# Fitting an antibody Fv to a beta-propeller surface

The target is a beta-propeller fold lactonase family protein from Variovorax sp. 38R, and the sequence used may be a single domain of it. The site spans strands and loops, mixing hydrophobic side chains with arginines and other polar groups.

Target sequence: MSTVATNDYPRAVAVDPTGRFAYVANLVSRTVSTYAIDPVTGALSPLAVPTVATENAPHSVTVDPSGRFAYVANRGSNTLSAYAIDSHSGALSPLARPAVATGSSPVAIAPAR

Starting antibody Fv: VH: EVQLVESGGGLVQPGGSLRLSCAASEFTISSYYMSWVRQAPGKGLEWVSVITDFGDILYADSVKGRFTISRDSSKNTLYLQMNSLRAEDTAVYYCARNNSYWNFEYWGQGTLVTVSS VL: DIQMTQPPSPLFASVGDRVTITCRASQSIKIYLAWYQQKPGKAPKLLIYKASTLQSGVPSRFSGSGSETEFTLTISSLQPDDFATYYCQQSQSIPFTFGQGTKVEIK

Binder residues carry the prefix VH or VL, and unprefixed residues belong to the target. Numbering runs sequentially along each chain and follows no antibody scheme. All structures and shifts in binding are computed, not measured.

In the starting model, VH W102, VL I94 and VL F96 gather around V28, while VH F54 lies against H59 and R75. VH D53 forms a salt bridge with R75, as does VH D56 with R11.

## 1. VH L58->K, VH S100->Y and VL F96->V

Taken together, these changes give a variant predicted to bind less tightly than the starting design. Beforehand, VH L58 rests on Y9, VL F96 on V28, and VH S100 on G76, with a backbone hydrogen bond to N56. The variant has no reliable pose, so lost hydrophobic packing and crowding by tyrosine are only possibilities. The starting design stays.

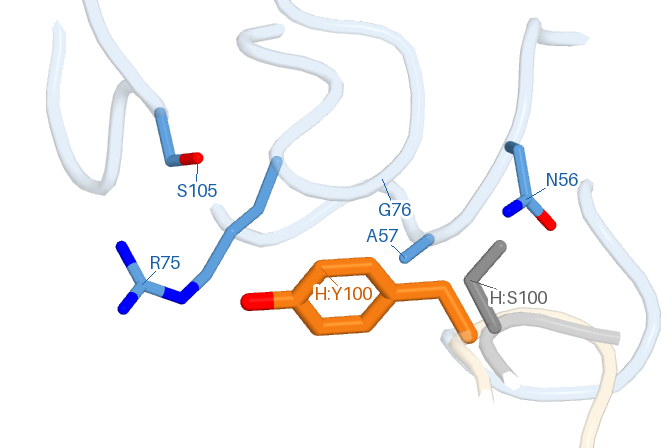
VH S100->Y near N56, R75 and G76, with the old side chain gray, the new one orange and target residues blue. In every panel, a dashed line is a polar contact in that particular model; the text follows the consensus of the predictions, so the two can differ.

## 2. VH Y33->W

With VH Y33->W, predicted binding is up on the starting design. This CDR-H1 tyrosine only grazes A57, whereas tryptophan packs against A57 and G76. Such small target residues plausibly leave room for a broader ring. Nearby, VH F54 gains contact with L27, and VH Y101 gains a hydrogen bond to N56 as VH S100 loses its own. The change is kept.

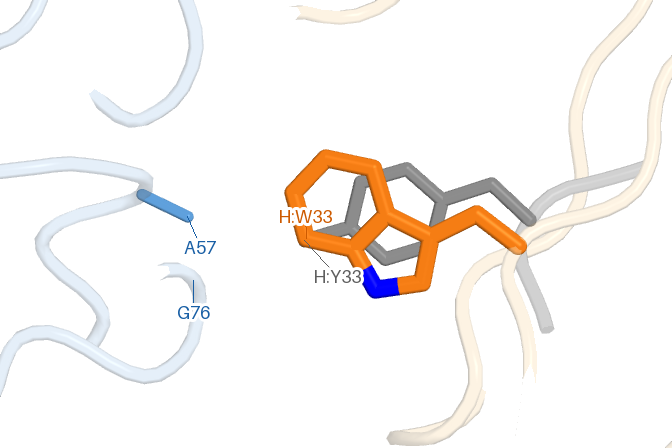
VH Y33->W beside A57 and G76.

## 3. VL I94->M

VL I94->M is expected to give a poorer binder than the best design so far. The CDR-L3 isoleucine sits against V28 and makes a backbone hydrogen bond to D8. Methionine is also hydrophobic, though unbranched and more flexible. The variant cannot be placed with confidence, so contacts do not explain the loss. Isoleucine stays.

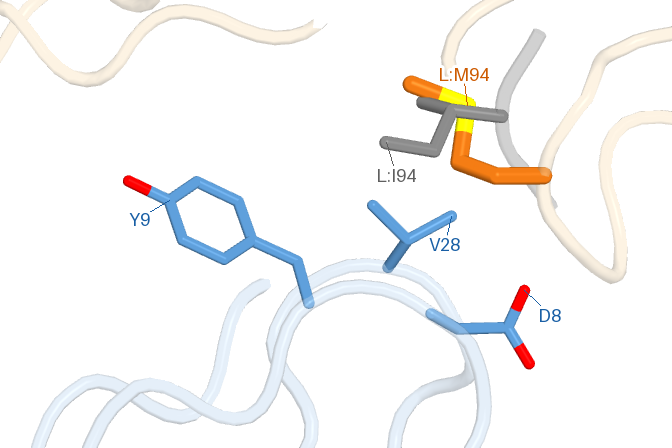
VL I94->M with D8, Y9 and V28.

## 4. VH D56->N, VL S91->Y and VL I94->K

With these changes, predicted affinity falls sharply below that of the best design so far. Asparagine removes the charge that pairs VH D56 with R11. Tyrosine adds bulk where VL S91 skims V28 and R30, and lysine puts a charge where VL I94 meets hydrophobic V28. Any of these could hurt, and no dependable pose emerges. None is kept.

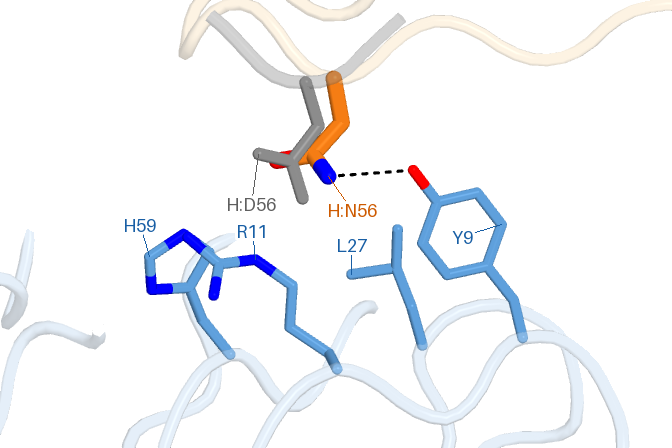
VH D56->N among Y9, R11, L27 and H59.

## 5. VH Y101->E

If VH Y101->E is introduced, binding is expected to improve over the best design so far. The CDR-H3 tyrosine packs against N56 and hydrogen-bonds to it. Glutamate keeps a hydrogen bond there and adds a salt bridge and a backbone hydrogen bond to R30. Neighbouring VH S100 also gains hydrogen bonds to N56. An acid seems to suit this polar patch because it can engage both arginine and amide. The change is carried forward.

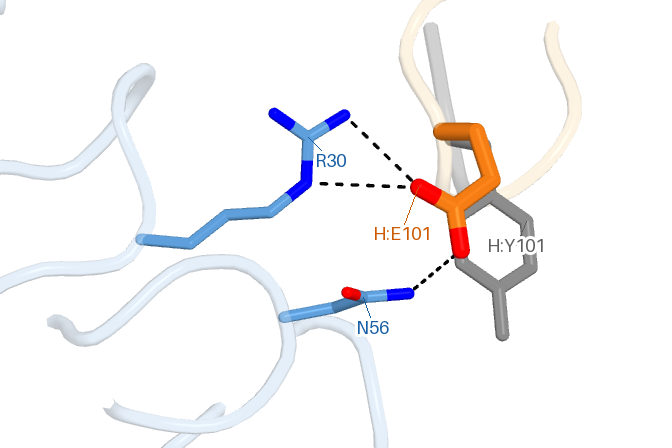
VH Y101->E with R30 and N56.

## 6. VH F54->Y, VH E101->Q and VL Y32->E

Predicted binding for this variant is far down on the best design so far. VH Y54 retains H59 and R75 but loses L27 and A57. VH Q101 still bonds to N56 but releases R30, and VH S100 loses its bonds to N56. VL E32 adds a salt bridge to the existing CDR-L1 contact with R30, which apparently cannot offset the combined losses. All three changes are dropped.

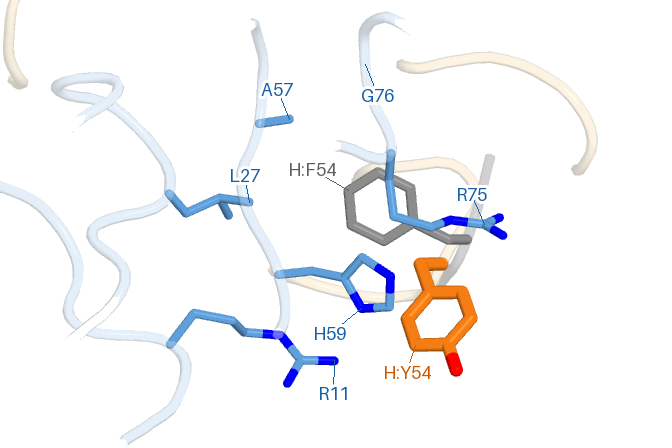
VH F54->Y near L27, A57, H59 and R75.

## 7. VH Y32->N, VH D56->F and VH S100->P

These changes are predicted to make a much poorer binder than the best design so far. VH F56 lies against Y9 and L27 but forfeits the R11 salt bridge. VH P100 touches N56 without the hydrogen bonds that serine makes, in keeping with proline's lack of a hydroxyl and a backbone NH. VH position 32 has no stable target contact in either form. Lost polar pairing is a plausible cause, though no change is isolated. The set is discarded.

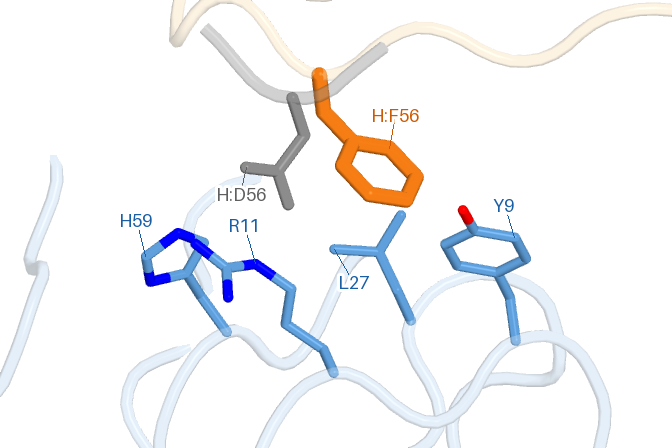
VH D56->F with Y9, R11 and L27.

## 8. VH F54->Q

With VH F54->Q alone, computed affinity falls relative to the best design so far. The CDR-H2 phenylalanine spans L27, A57, H59 and R75, while glutamine holds only H59 and R75. A flexible amide probably covers the nonpolar part of this patch less well than a ring does. Phenylalanine remains.

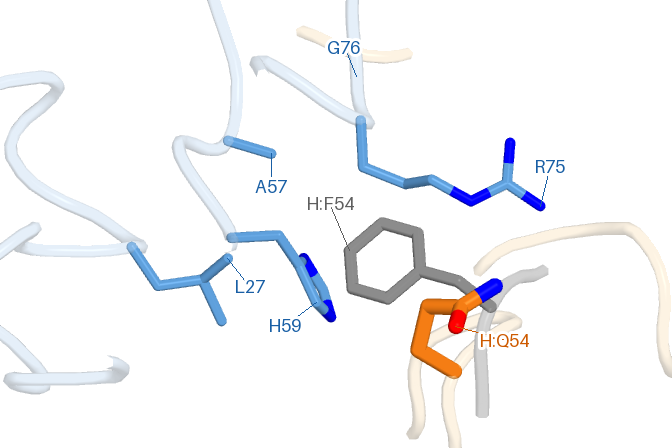
VH F54->Q among L27, A57, H59 and R75.

## 9. VH F54->H

If VH F54->H is introduced, binding is expected to weaken greatly against the best design so far. Histidine likewise keeps H59 and R75 and gives up L27 and A57, and VH D56 stops packing against R11. A ring alone thus seems insufficient when it is small and polar. The contacts do not clearly explain why histidine fares worse than glutamine. It is not kept.

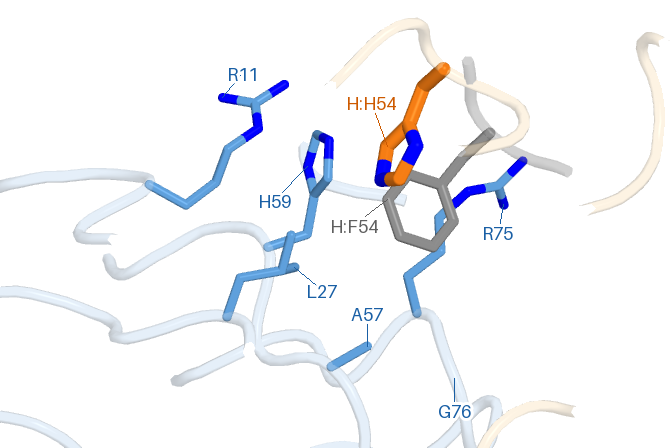
VH F54->H near R11, L27, A57, H59 and R75.

## 10. VH D56->E, VH S100->M and VL S93->G

This variant is predicted to bind more tightly than the best design so far. VH E56, a methylene longer than aspartate, preserves the R11 salt bridge while reaching L27 and hydrogen-bonding to Y9. VH M100 gives up serine's side-chain bond to N56 but keeps the backbone one, and lies along N56, G76 and S77. VL G93 loosens the contact with N7, and VH W102 gains a hydrogen bond to the V28 backbone.

Longer reach with the charge pairing intact may explain the gain, but the credit cannot be divided. All three changes are kept.

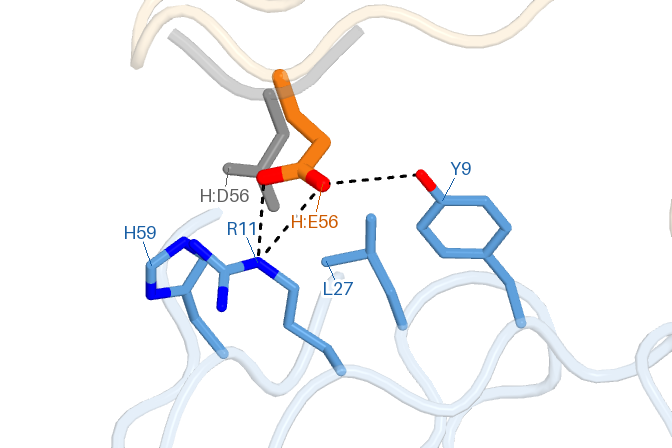
VH D56->E with Y9, R11, L27 and H59.

## 11. VL I94->M

With VL I94->M in this newer background, predicted binding is level with the best design so far. Both residues make a backbone-to-backbone hydrogen bond with N7 and pack against N7 and Y9. Methionine loses V28, while VH E56 gains a hydrogen bond to H59. The contrast with step 3 suggests that the effect of this change depends on its surroundings. Isoleucine is retained.

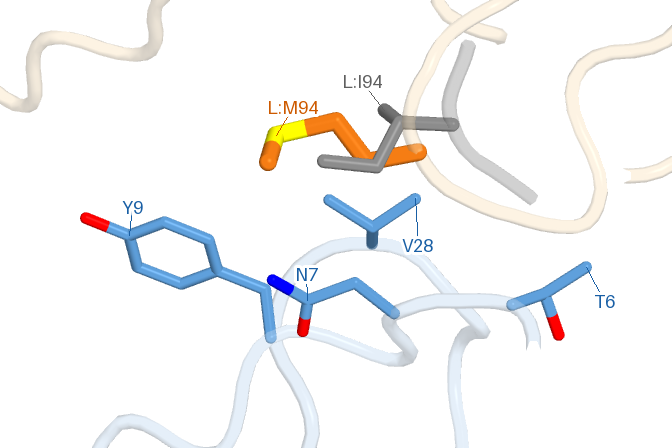
VL I94->M beside T6, N7, Y9 and V28.

## 12. VH W102->L, VL Q92->V and VL F96->Y

These changes are expected to yield a far poorer binder than the best design so far. VH W102 covers L27 and V28 and hydrogen-bonds to the V28 backbone, which a leucine side chain cannot do. VL F96 also rests on V28, where an added hydroxyl may fit badly, and VL Q92 only brushes the target. Disruption around V28 is a reasonable guess, but there is no trustworthy pose to confirm it. The changes are set aside.

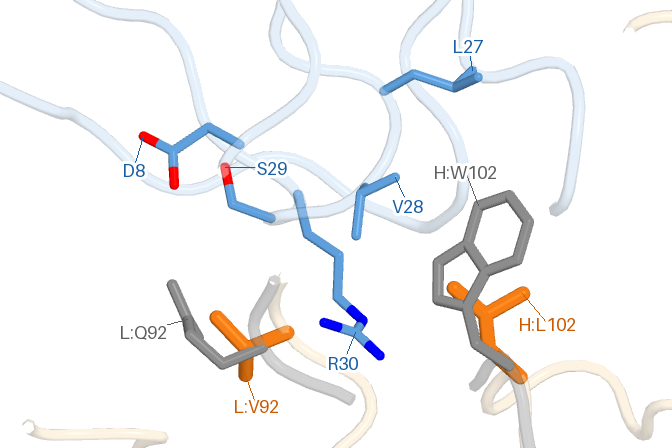
VH W102->L and VL Q92->V near L27, V28 and R30, with the variant laid onto the earlier design's pose.

## 13. VH M100->A, VH E101->M and VH W102->E

With CDR-H3 altered this way, modelled affinity drops steeply from the best design so far. VH A100 scarcely reaches the surface that methionine covers, and VH M101 touches V28 and R30 without a salt bridge. VH E102 pairs with R30 instead, but the tryptophan's hold on L27 and V28 is gone. The pose shifts, taking VH W33 off A57 and G76. Moving the acid along the loop does not appear to make up for the lost packing. Nothing is carried forward.

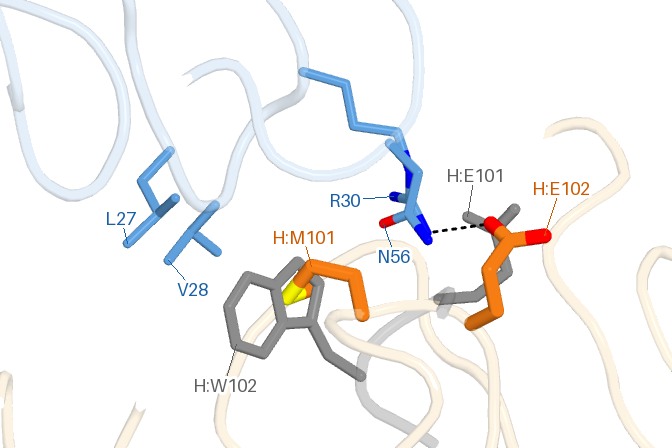
VH E101->M and VH W102->E with L27, V28, R30 and N56.

## 14. VH E101->Q, VL K30->N and VL S91->L

If these changes are made, binding is predicted to be much weaker than for the best design so far. VH Q101 leaves R30 and N56 for V28. VL L91 keeps a backbone hydrogen bond to R30 but lacks the one from serine's hydroxyl, and VL N30 loses a faint contact with S29 and T31. Again the binder shifts and VH W33 leaves A57 and G76, suggesting that the bonds to R30 help set the pose. The variant is dropped.

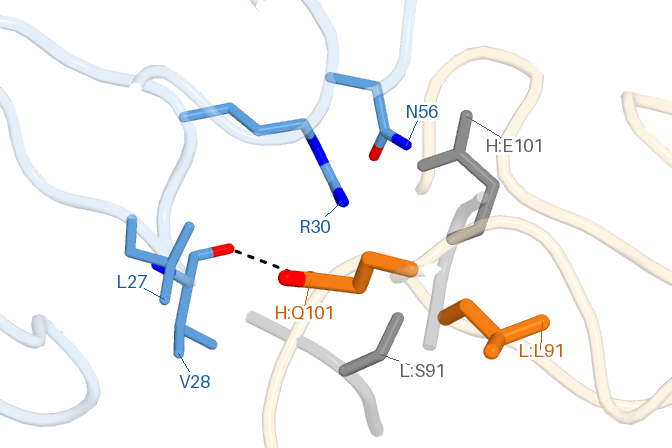
VH E101->Q and VL S91->L near V28, R30 and N56.

## 15. VH F54->W, VH N98->T and VL I94->M

Taken together, these changes are predicted to give tighter binding than the best design so far. VH W54 keeps A57, H59 and R75 and trades L27 for G76. VL M94 retains the backbone bond with N7 and lies against Y9 and V28. VH position 98 makes no lasting contact before or after, and VH E56 loses its hydrogen bond to Y9. Since VL I94->M alone is neutral in step 11, the larger ring is a plausible contributor, though it is never tested separately. All three changes are kept.

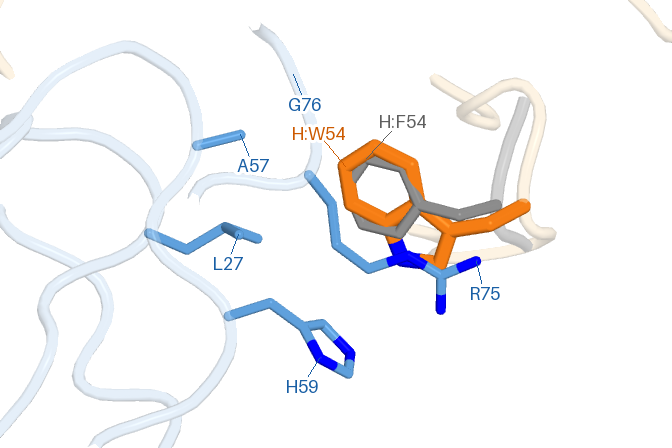
VH F54->W among L27, A57, H59, R75 and G76, with the old binder laid onto the new pose.

## The resulting design and what the target favors

The best design overall comes from step 15. It has a confidently modelled interface and is predicted to bind far better than the start. It carries VH Y33->W, VH F54->W, VH D56->E, VH N98->T, VH S100->M, VH Y101->E, VL S93->G and VL I94->M.

Final sequence: VH: EVQLVESGGGLVQPGGSLRLSCAASEFTISSYWMSWVRQAPGKGLEWVSVITDWGEILYADSVKGRFTISRDSSKNTLYLQMNSLRAEDTAVYYCARTNMEWNFEYWGQGTLVTVSS VL: DIQMTQPPSPLFASVGDRVTITCRASQSIKIYLAWYQQKPGKAPKLLIYKASTLQSGVPSRFSGSGSETEFTLTISSLQPDDFATYYCQQSQGMPFTFGQGTKVEIK

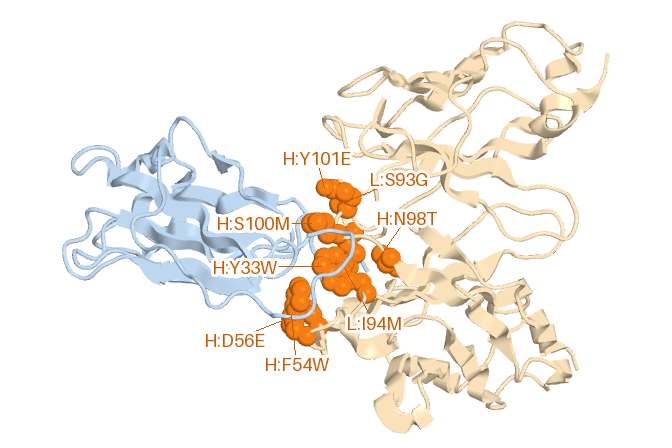
The whole final complex, with the target pale blue, the binder pale orange and side chains that differ from the start as orange spheres.

The predictions favor large, mostly nonpolar rings at VH 33 and VH 54, over the patch formed by A57, H59, R75 and G76. They also favor acids facing the other arginines, at VH 56 for R11 and at VH 101 for R30, where VL S91 adds hydrogen bonds. Single changes support the preferences at VH 33, VH 54 and VH 101, while that at VH 56 rests on combined steps.

The favored models also keep VH W102, VL F96 and a hydrophobic residue at VL 94 around V28, with VH L58 on Y9 and VH M100 bonded through its backbone to N56. The predictions argue against glutamine or histidine at VH 54. Less directly, they warn against neutralizing either acid, placing proline at VH 100, or shrinking or charging the side chains that surround V28.